# Mutating a minibinder against an HD/PDEase domain protein

The target is an HD/PDEase domain-containing protein from Mycobacteriales.

Target sequence: MEYTARIDRAITTAAMAHDGQYRKVSGVPYVSHPIGVALITAQYTGNEDAVIAALFHDILEDVSPDIYSADRMRDEFGEHVTEIVANVSEIKSEGGRTRP

Starting binder sequence: SDREAAKELKKIIRELRRILKGEIDEKKLEKAIKRAIRVLNELKGNPKVKEEYEYAIIFVGIIKSAPSKLQKRIAVEYLVQVFEEMVKKLQ

Backbone model:
């Protein structure tokens, strides 16, 4: 998979969205995690939307909509990316729910 | 329990491998993915499989939104590998 301007913008977006967040154990900026996940995803798929969705997969859970919303994600990166990210968040929400 | 989750993951791995042997049967895949989501829900926050859980959830999301059977197949193949690693760590 090629490094595109769209992927470059996605990395910048993730870095800005996760700004001020840190991984608990290592203390590094949190964005290092989804970047690593995106690189691993890119090894197994040529689908740019899937790689960008992997890069964004924690945003809807960890980032205030005031900083970066699902609507902004849809506007900037499209419906398919946003649908994957929403699917991931929905699955996690179901798993974290102890009662209806 | 970790042991029961590993047992259920093994069953799901076998079903996914059967699905991969032929053309993707989308109804069977949807059923297998629903079972996978239930097991992943029980594994959320489990420190033994923290990274694998994240990868698995992403590939489930990709499978549900994949535009083609080829992309579904590729994502399912990776999901199987992640589940195999999870089974090793839960046992």

All structures and binding outcomes here are predicted from models of the complex, not measured.

## 1. What do S to F at binder position 65 and A to E at position 66 do?

Result: Predicted binding is weaker. In the parent sequence, loop residue S65 hydrogen-bonds to target H80 and N87, while A66 grazes H80. The variant cannot be placed reliably. Losing the serine hydroxyl may matter, but either mutation could be responsible.

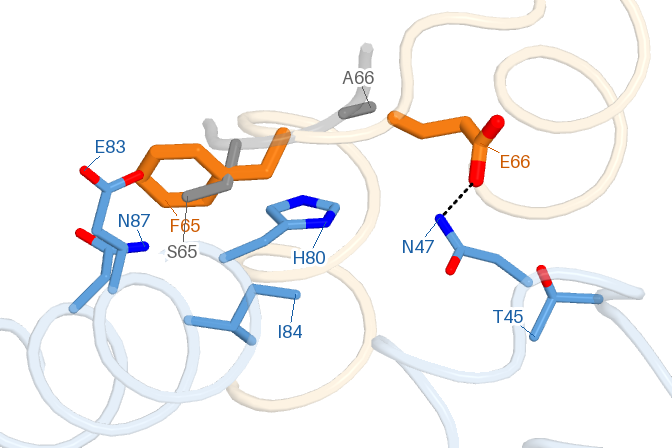
S to F at 65 and A to E at 66 near target H80, E83 and N87, with old side chains gray, new ones orange and target residues blue. Only one of the repeated predictions is pictured each time, with dashes for its possible hydrogen bonds; the text follows the consensus of the predictions, so the two can differ.

## 2. What about E to K at position 85?

Result: The modelled interface deteriorates. Binder E85, in helix 4, has no consistent contact with the target, yet reversing its charge leaves the binding position uncertain. The contacts do not explain this.

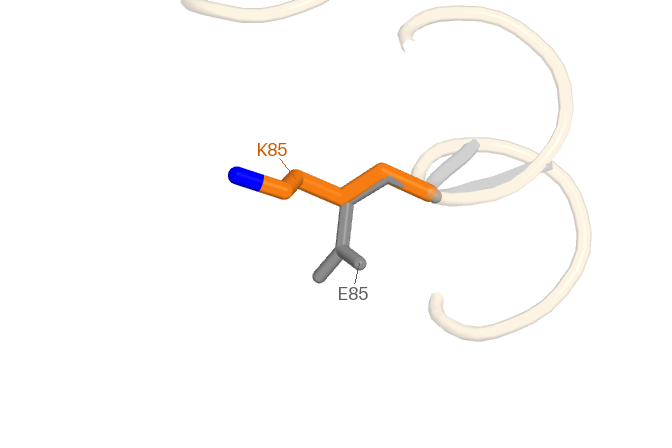
E to K at 85, overlaid on the parent's pose, with no target residue close enough to draw.

## 3. How do Y to N at position 55 and Y to F at position 78 fare?

Result: This pair weakens predicted binding. Binder Y55, in helix 3, rests against target V37 and I40, and binder Y78, in helix 4, against target Y44. No dependable complex emerges. Polar asparagine probably suits that greasy patch poorly, though its effect is not isolated.

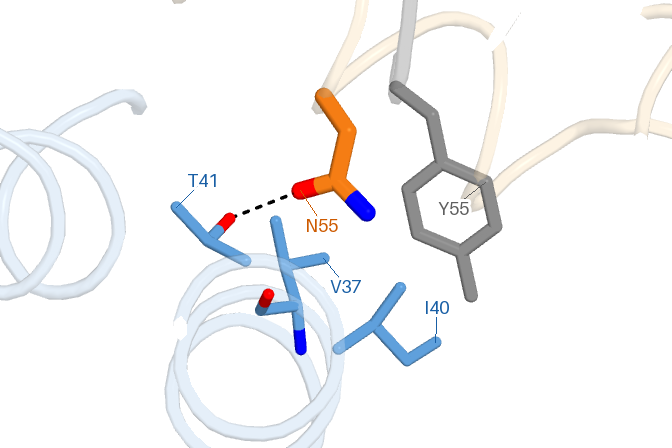
Y to N at 55 beside target V37, I40 and T41.

## 4. What happens with I to M at position 62?

Result: Predicted binding is essentially unchanged, and the parent sequence stays. Like isoleucine, methionine in this helix 3 position meets target A50 and I84. It also reaches target N47, and binder Y78 picks up target T45, without clear benefit. Either hydrophobic side chain seems to fit.

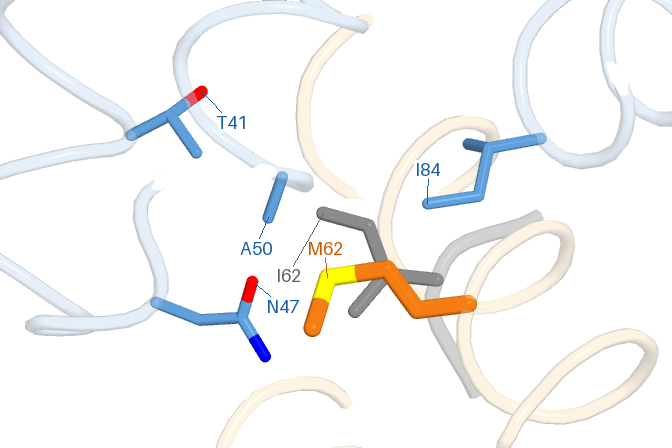
I to M at 62 among target N47, A50 and I84.

## 5. What follows from I to L at position 57 and I to T at position 58?

Result: The modelled interface deteriorates. Both isoleucines lie in helix 3, with I57 against target V88 and I91, and I58 against target A54. The variant has no well-defined placement. Leucine changes the branching and threonine adds polarity, and either might disturb this hydrophobic fit.

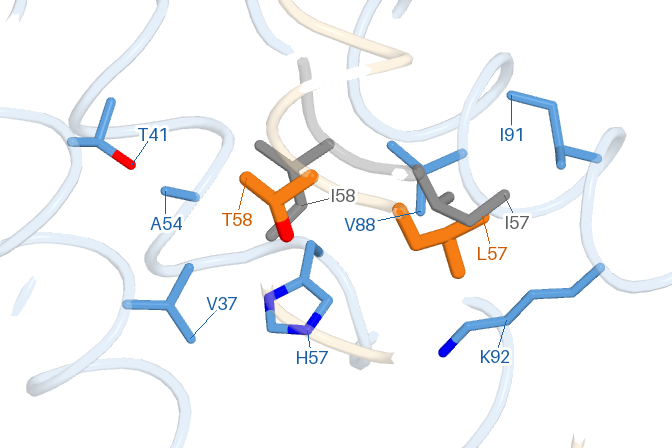
I to L at 57 and I to T at 58 near target A54, V88 and I91.

## 6. What do E to D at position 54 and Y to E at position 55 do?

Result: Predicted binding weakens. Binder E54, in helix 3, hydrogen-bonds to target H33 and H57, although it sits near the similarly charged target D58. The variant cannot be positioned with confidence. Placing a charge where Y55 covered target V37 and I40 is a plausible cause, but the mutations are not separated.

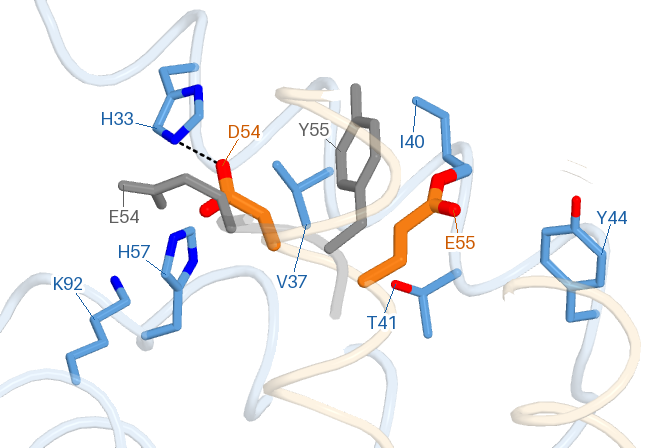
E to D at 54 and Y to E at 55 near target H33, V37, I40 and H57.

## 7. How does P to Q at position 67 fare?

Result: The modelled interface improves, and this variant becomes the parent sequence. The loop proline only brushes target H80, whereas glutamine lies against it and forms a hydrogen bond. Binder E54 also settles against target H33. The gain could reflect these contacts or a backbone freed from proline's ring.

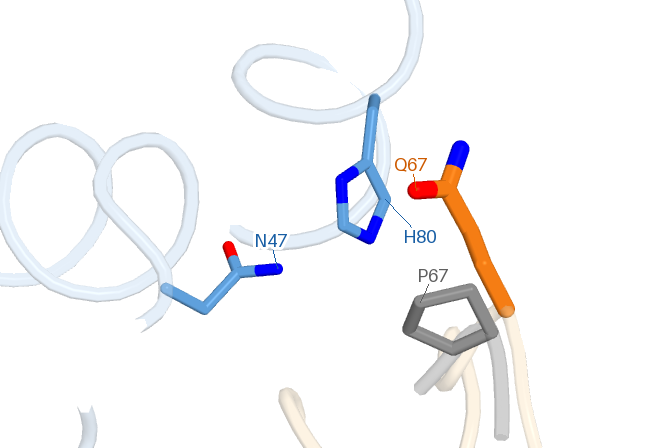
P to Q at 67 near target N47 and H80.

## 8. What about S to L at position 65?

Result: Predicted binding is weaker. Binder S65 touches target E83 and hydrogen-bonds to target N87 and, through backbone, H80. With leucine, the model finds no reliable arrangement. This mutation comes alone, suggesting that a larger, nonpolar side chain fits this polar site badly.

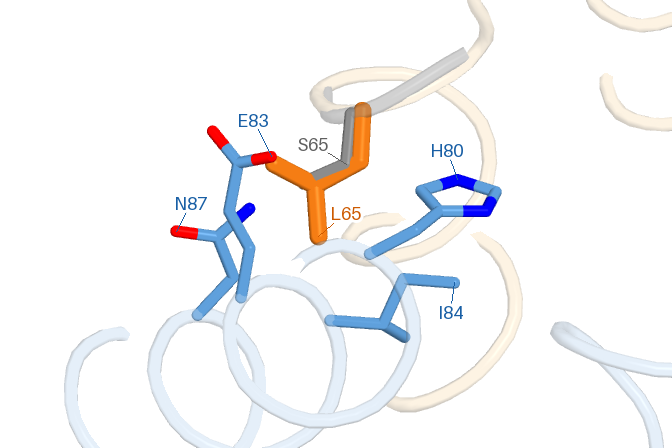
S to L at 65, overlaid on the parent's pose, near target H80, E83 and N87.

## 9. What happens with Y to V at position 55?

Result: Predicted binding is stronger, and V55 is carried forward. Tyrosine touched target V37 and I40, while valine touches target I40 and Y44.

Its neighbours adjust too. Binder E51 meets target I40, binder F59 trades target T41 for T45, and binder E54 reaches target V37 and no longer sits close to target D58. A compact hydrophobic residue may let helix 3 seat better.

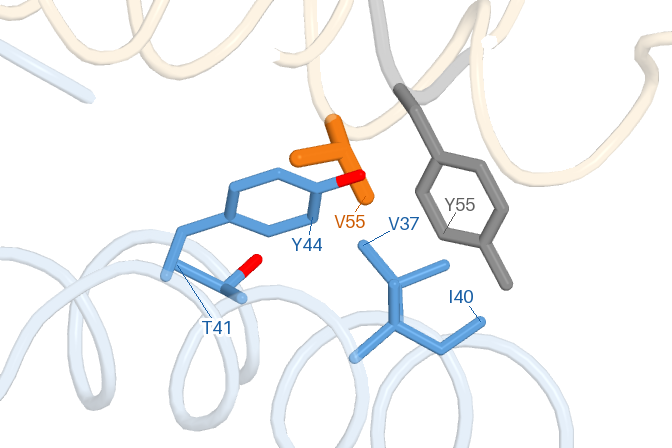
Y to V at 55 among target V37, I40 and Y44.

## 10. What does Q to L at position 67 do?

Result: The modelled interface improves, so L67 joins the parent sequence. Leucine makes less contact with target H80 than glutamine did. However, binder S65 gains a hydrogen bond to H80, and binder A66 a backbone hydrogen bond to target E83. Position 67 may therefore matter mainly through how it arranges the loop.

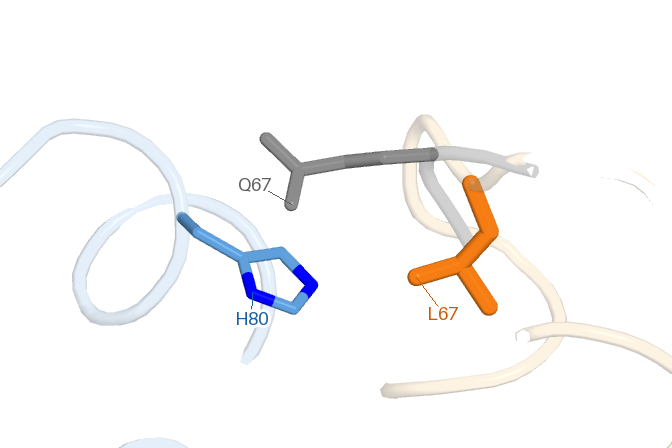
Q to L at 67 beside target H80.

## 11. How do E to N at position 54 and I to K at position 74 fare?

Result: Together they strengthen predicted binding, and both are kept. Binder E54 touched target H33 and V37, hydrogen-bonded to H57 and formed a salt bridge with K92. Asparagine retains only the V37 contact. Position 74, in helix 4, has no lasting target contact before or after. The contacts do not account for the gain, and neither mutation can be credited alone.

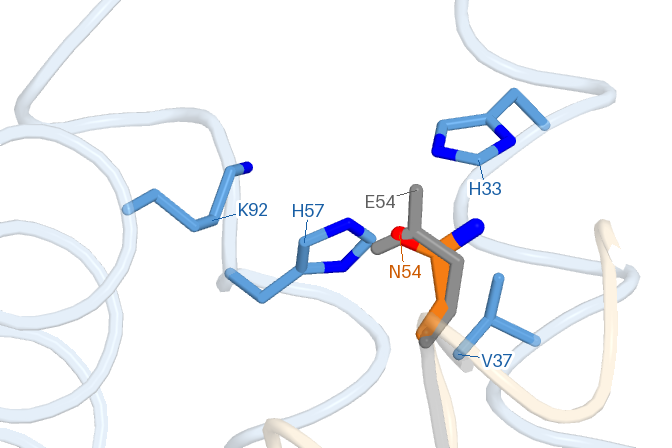
E to N at 54 near target H33, V37, H57 and K92.

## 12. What about N to K at position 54 and Y to F at position 78?

Result: Predicted binding is much weaker. Binder K54 keeps the contact with target V37, adds hydrogen bonds to H33 and H57 and a salt bridge with D58, but approaches the positively charged K92. Binder F78 touches target Y44 and T45, as tyrosine did.

Repulsion or the cost of confining a long, charged side chain may outweigh the new bonds, though F78 could also contribute.

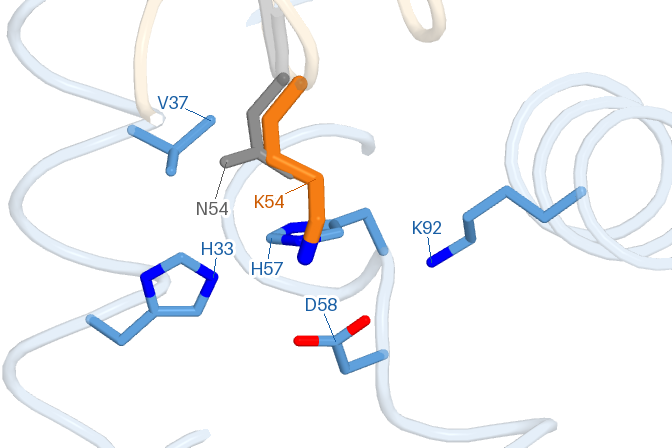
N to K at 54 among target H33, H57, D58 and K92.

## 13. What follows from V to F at position 55 and A to L at position 66?

Result: The modelled interface deteriorates sharply. In the parent sequence, V55 fits against target I40 and Y44, and A66 makes a backbone hydrogen bond to target E83. The variant has no trustworthy placement. Added bulk at either site might be responsible, although earlier designs did accommodate a tyrosine ring at 55.

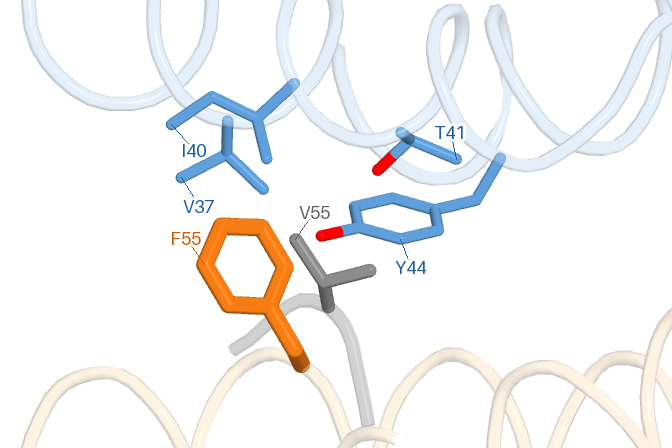
V to F at 55 beside target V37, I40 and Y44.

## 14. What happens with S to K at position 65?

Result: Predicted binding becomes far weaker. Lysine rests against target N87 but loses serine's hydrogen bond to H80 and its contact with E83. Binder A66 also loses its bond to E83, and binder K64 leaves target I91. Since both leucine and lysine fare poorly here, small size probably matters.

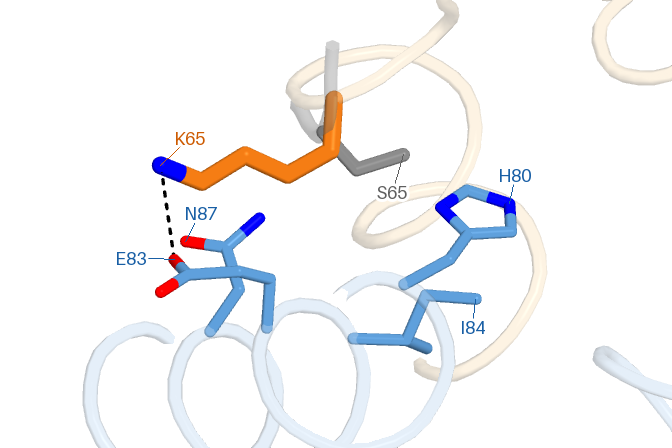
S to K at 65 near target H80, E83 and N87.

## 15. What do E to R at position 51 and I to Y at position 58 do?

Result: The modelled interface deteriorates greatly. In helix 3 of the parent sequence, E51 leans on target I40 and I58 on target A54. The model cannot settle on a position for the variant. Tyrosine may be too large for the space over A54, but the charge reversal at 51 could also be at fault.

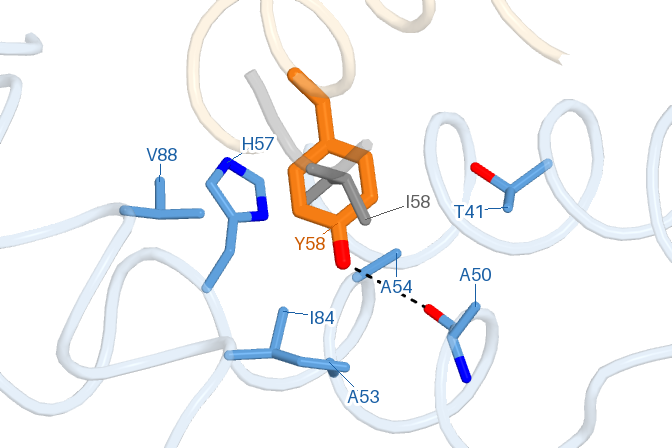
I to Y at 58 among target A50, A54, H57 and I84.

## 16. How do N to W at position 54 and S to Y at position 65 fare?

Result: Predicted binding is far weaker. Large rings replace N54, which touches target V37, and S65, which engages target H80 and E83. No credible complex is found. Crowding at 65 would match the other variants there, so tryptophan's own effect remains unclear.

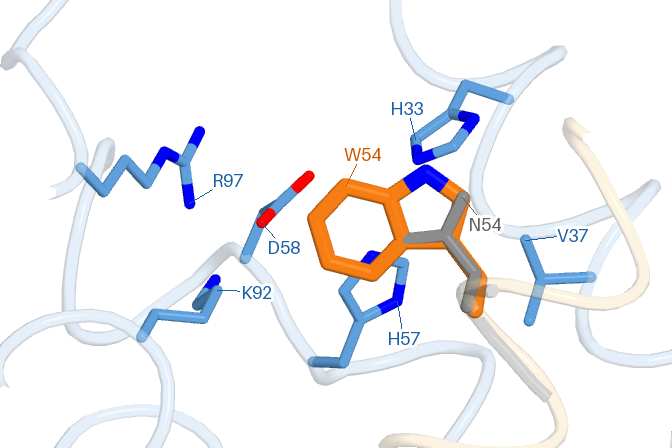
N to W at 54 near target H33, V37, H57 and K92.

## 17. What about N to D at position 54 and Y to L at position 78?

Result: The modelled interface improves, and both mutations are kept. Binder D54 still touches target V37, and binder L78 still meets target Y44 and T45, while binder F59 loses T45. These contacts do not explain the gain or show which mutation supplies it. Aspartate's presence here does suggest that E55 was the larger problem in variant 6.

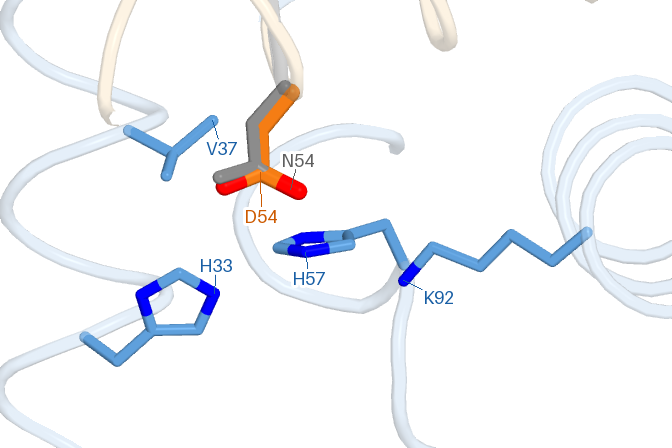
N to D at 54 near target H33, V37, H57 and K92.

## What the predictions favor

Variant 17 is the best design overall, with a confidently modelled interface and much stronger predicted binding than the start. It carries E to D at position 54, Y to V at 55, P to L at 67, I to K at 74 and Y to L at 78.

Final binder sequence: SDREAAKELKKIIRELRRILKGEIDEKKLEKAIKRAIRVLNELKGNPKVKEEYDVAIIFVGIIKSALSKLQKRKAVELLVQVFEEMVKKLQ

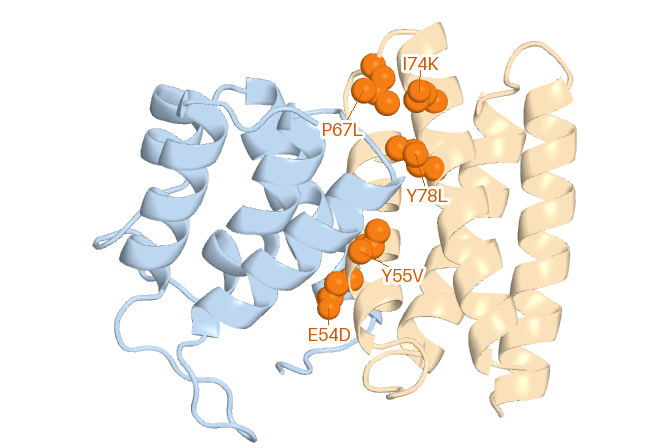
The final complex, with the target pale blue, the binder pale orange and side chains that differ from the start as orange spheres.

The predictions favor a largely hydrophobic face centred on helix 3. Binder I57 covers target V88 and I91, with binder I37, V60 and K64 also meeting I91. Binder I58 lies against target A54 and H57, and isoleucine or methionine at 62 covers target A50 and I84. Binder V55, F59, L78, Q81 and V82 gather around target Y44. Compact valine is preferred to tyrosine at 55, and leucine can stand in for the ring at 78.

Hydrogen bonds complete the interface, from binder S65 to target H80 and, through backbone, from binder G61 to target N87 and binder A66 to target E83. The models favor keeping serine at 65, with leucine ahead of glutamine or proline at 67. Short, polar asparagine or aspartate at 54 features in the best designs, though neither is tested alone.

The clearest things to avoid are larger side chains at 65 and lysine at 85. Paired mutations argue more tentatively against polar residues at 55, lysine or tryptophan at 54, and replacing the isoleucines at 57 and 58.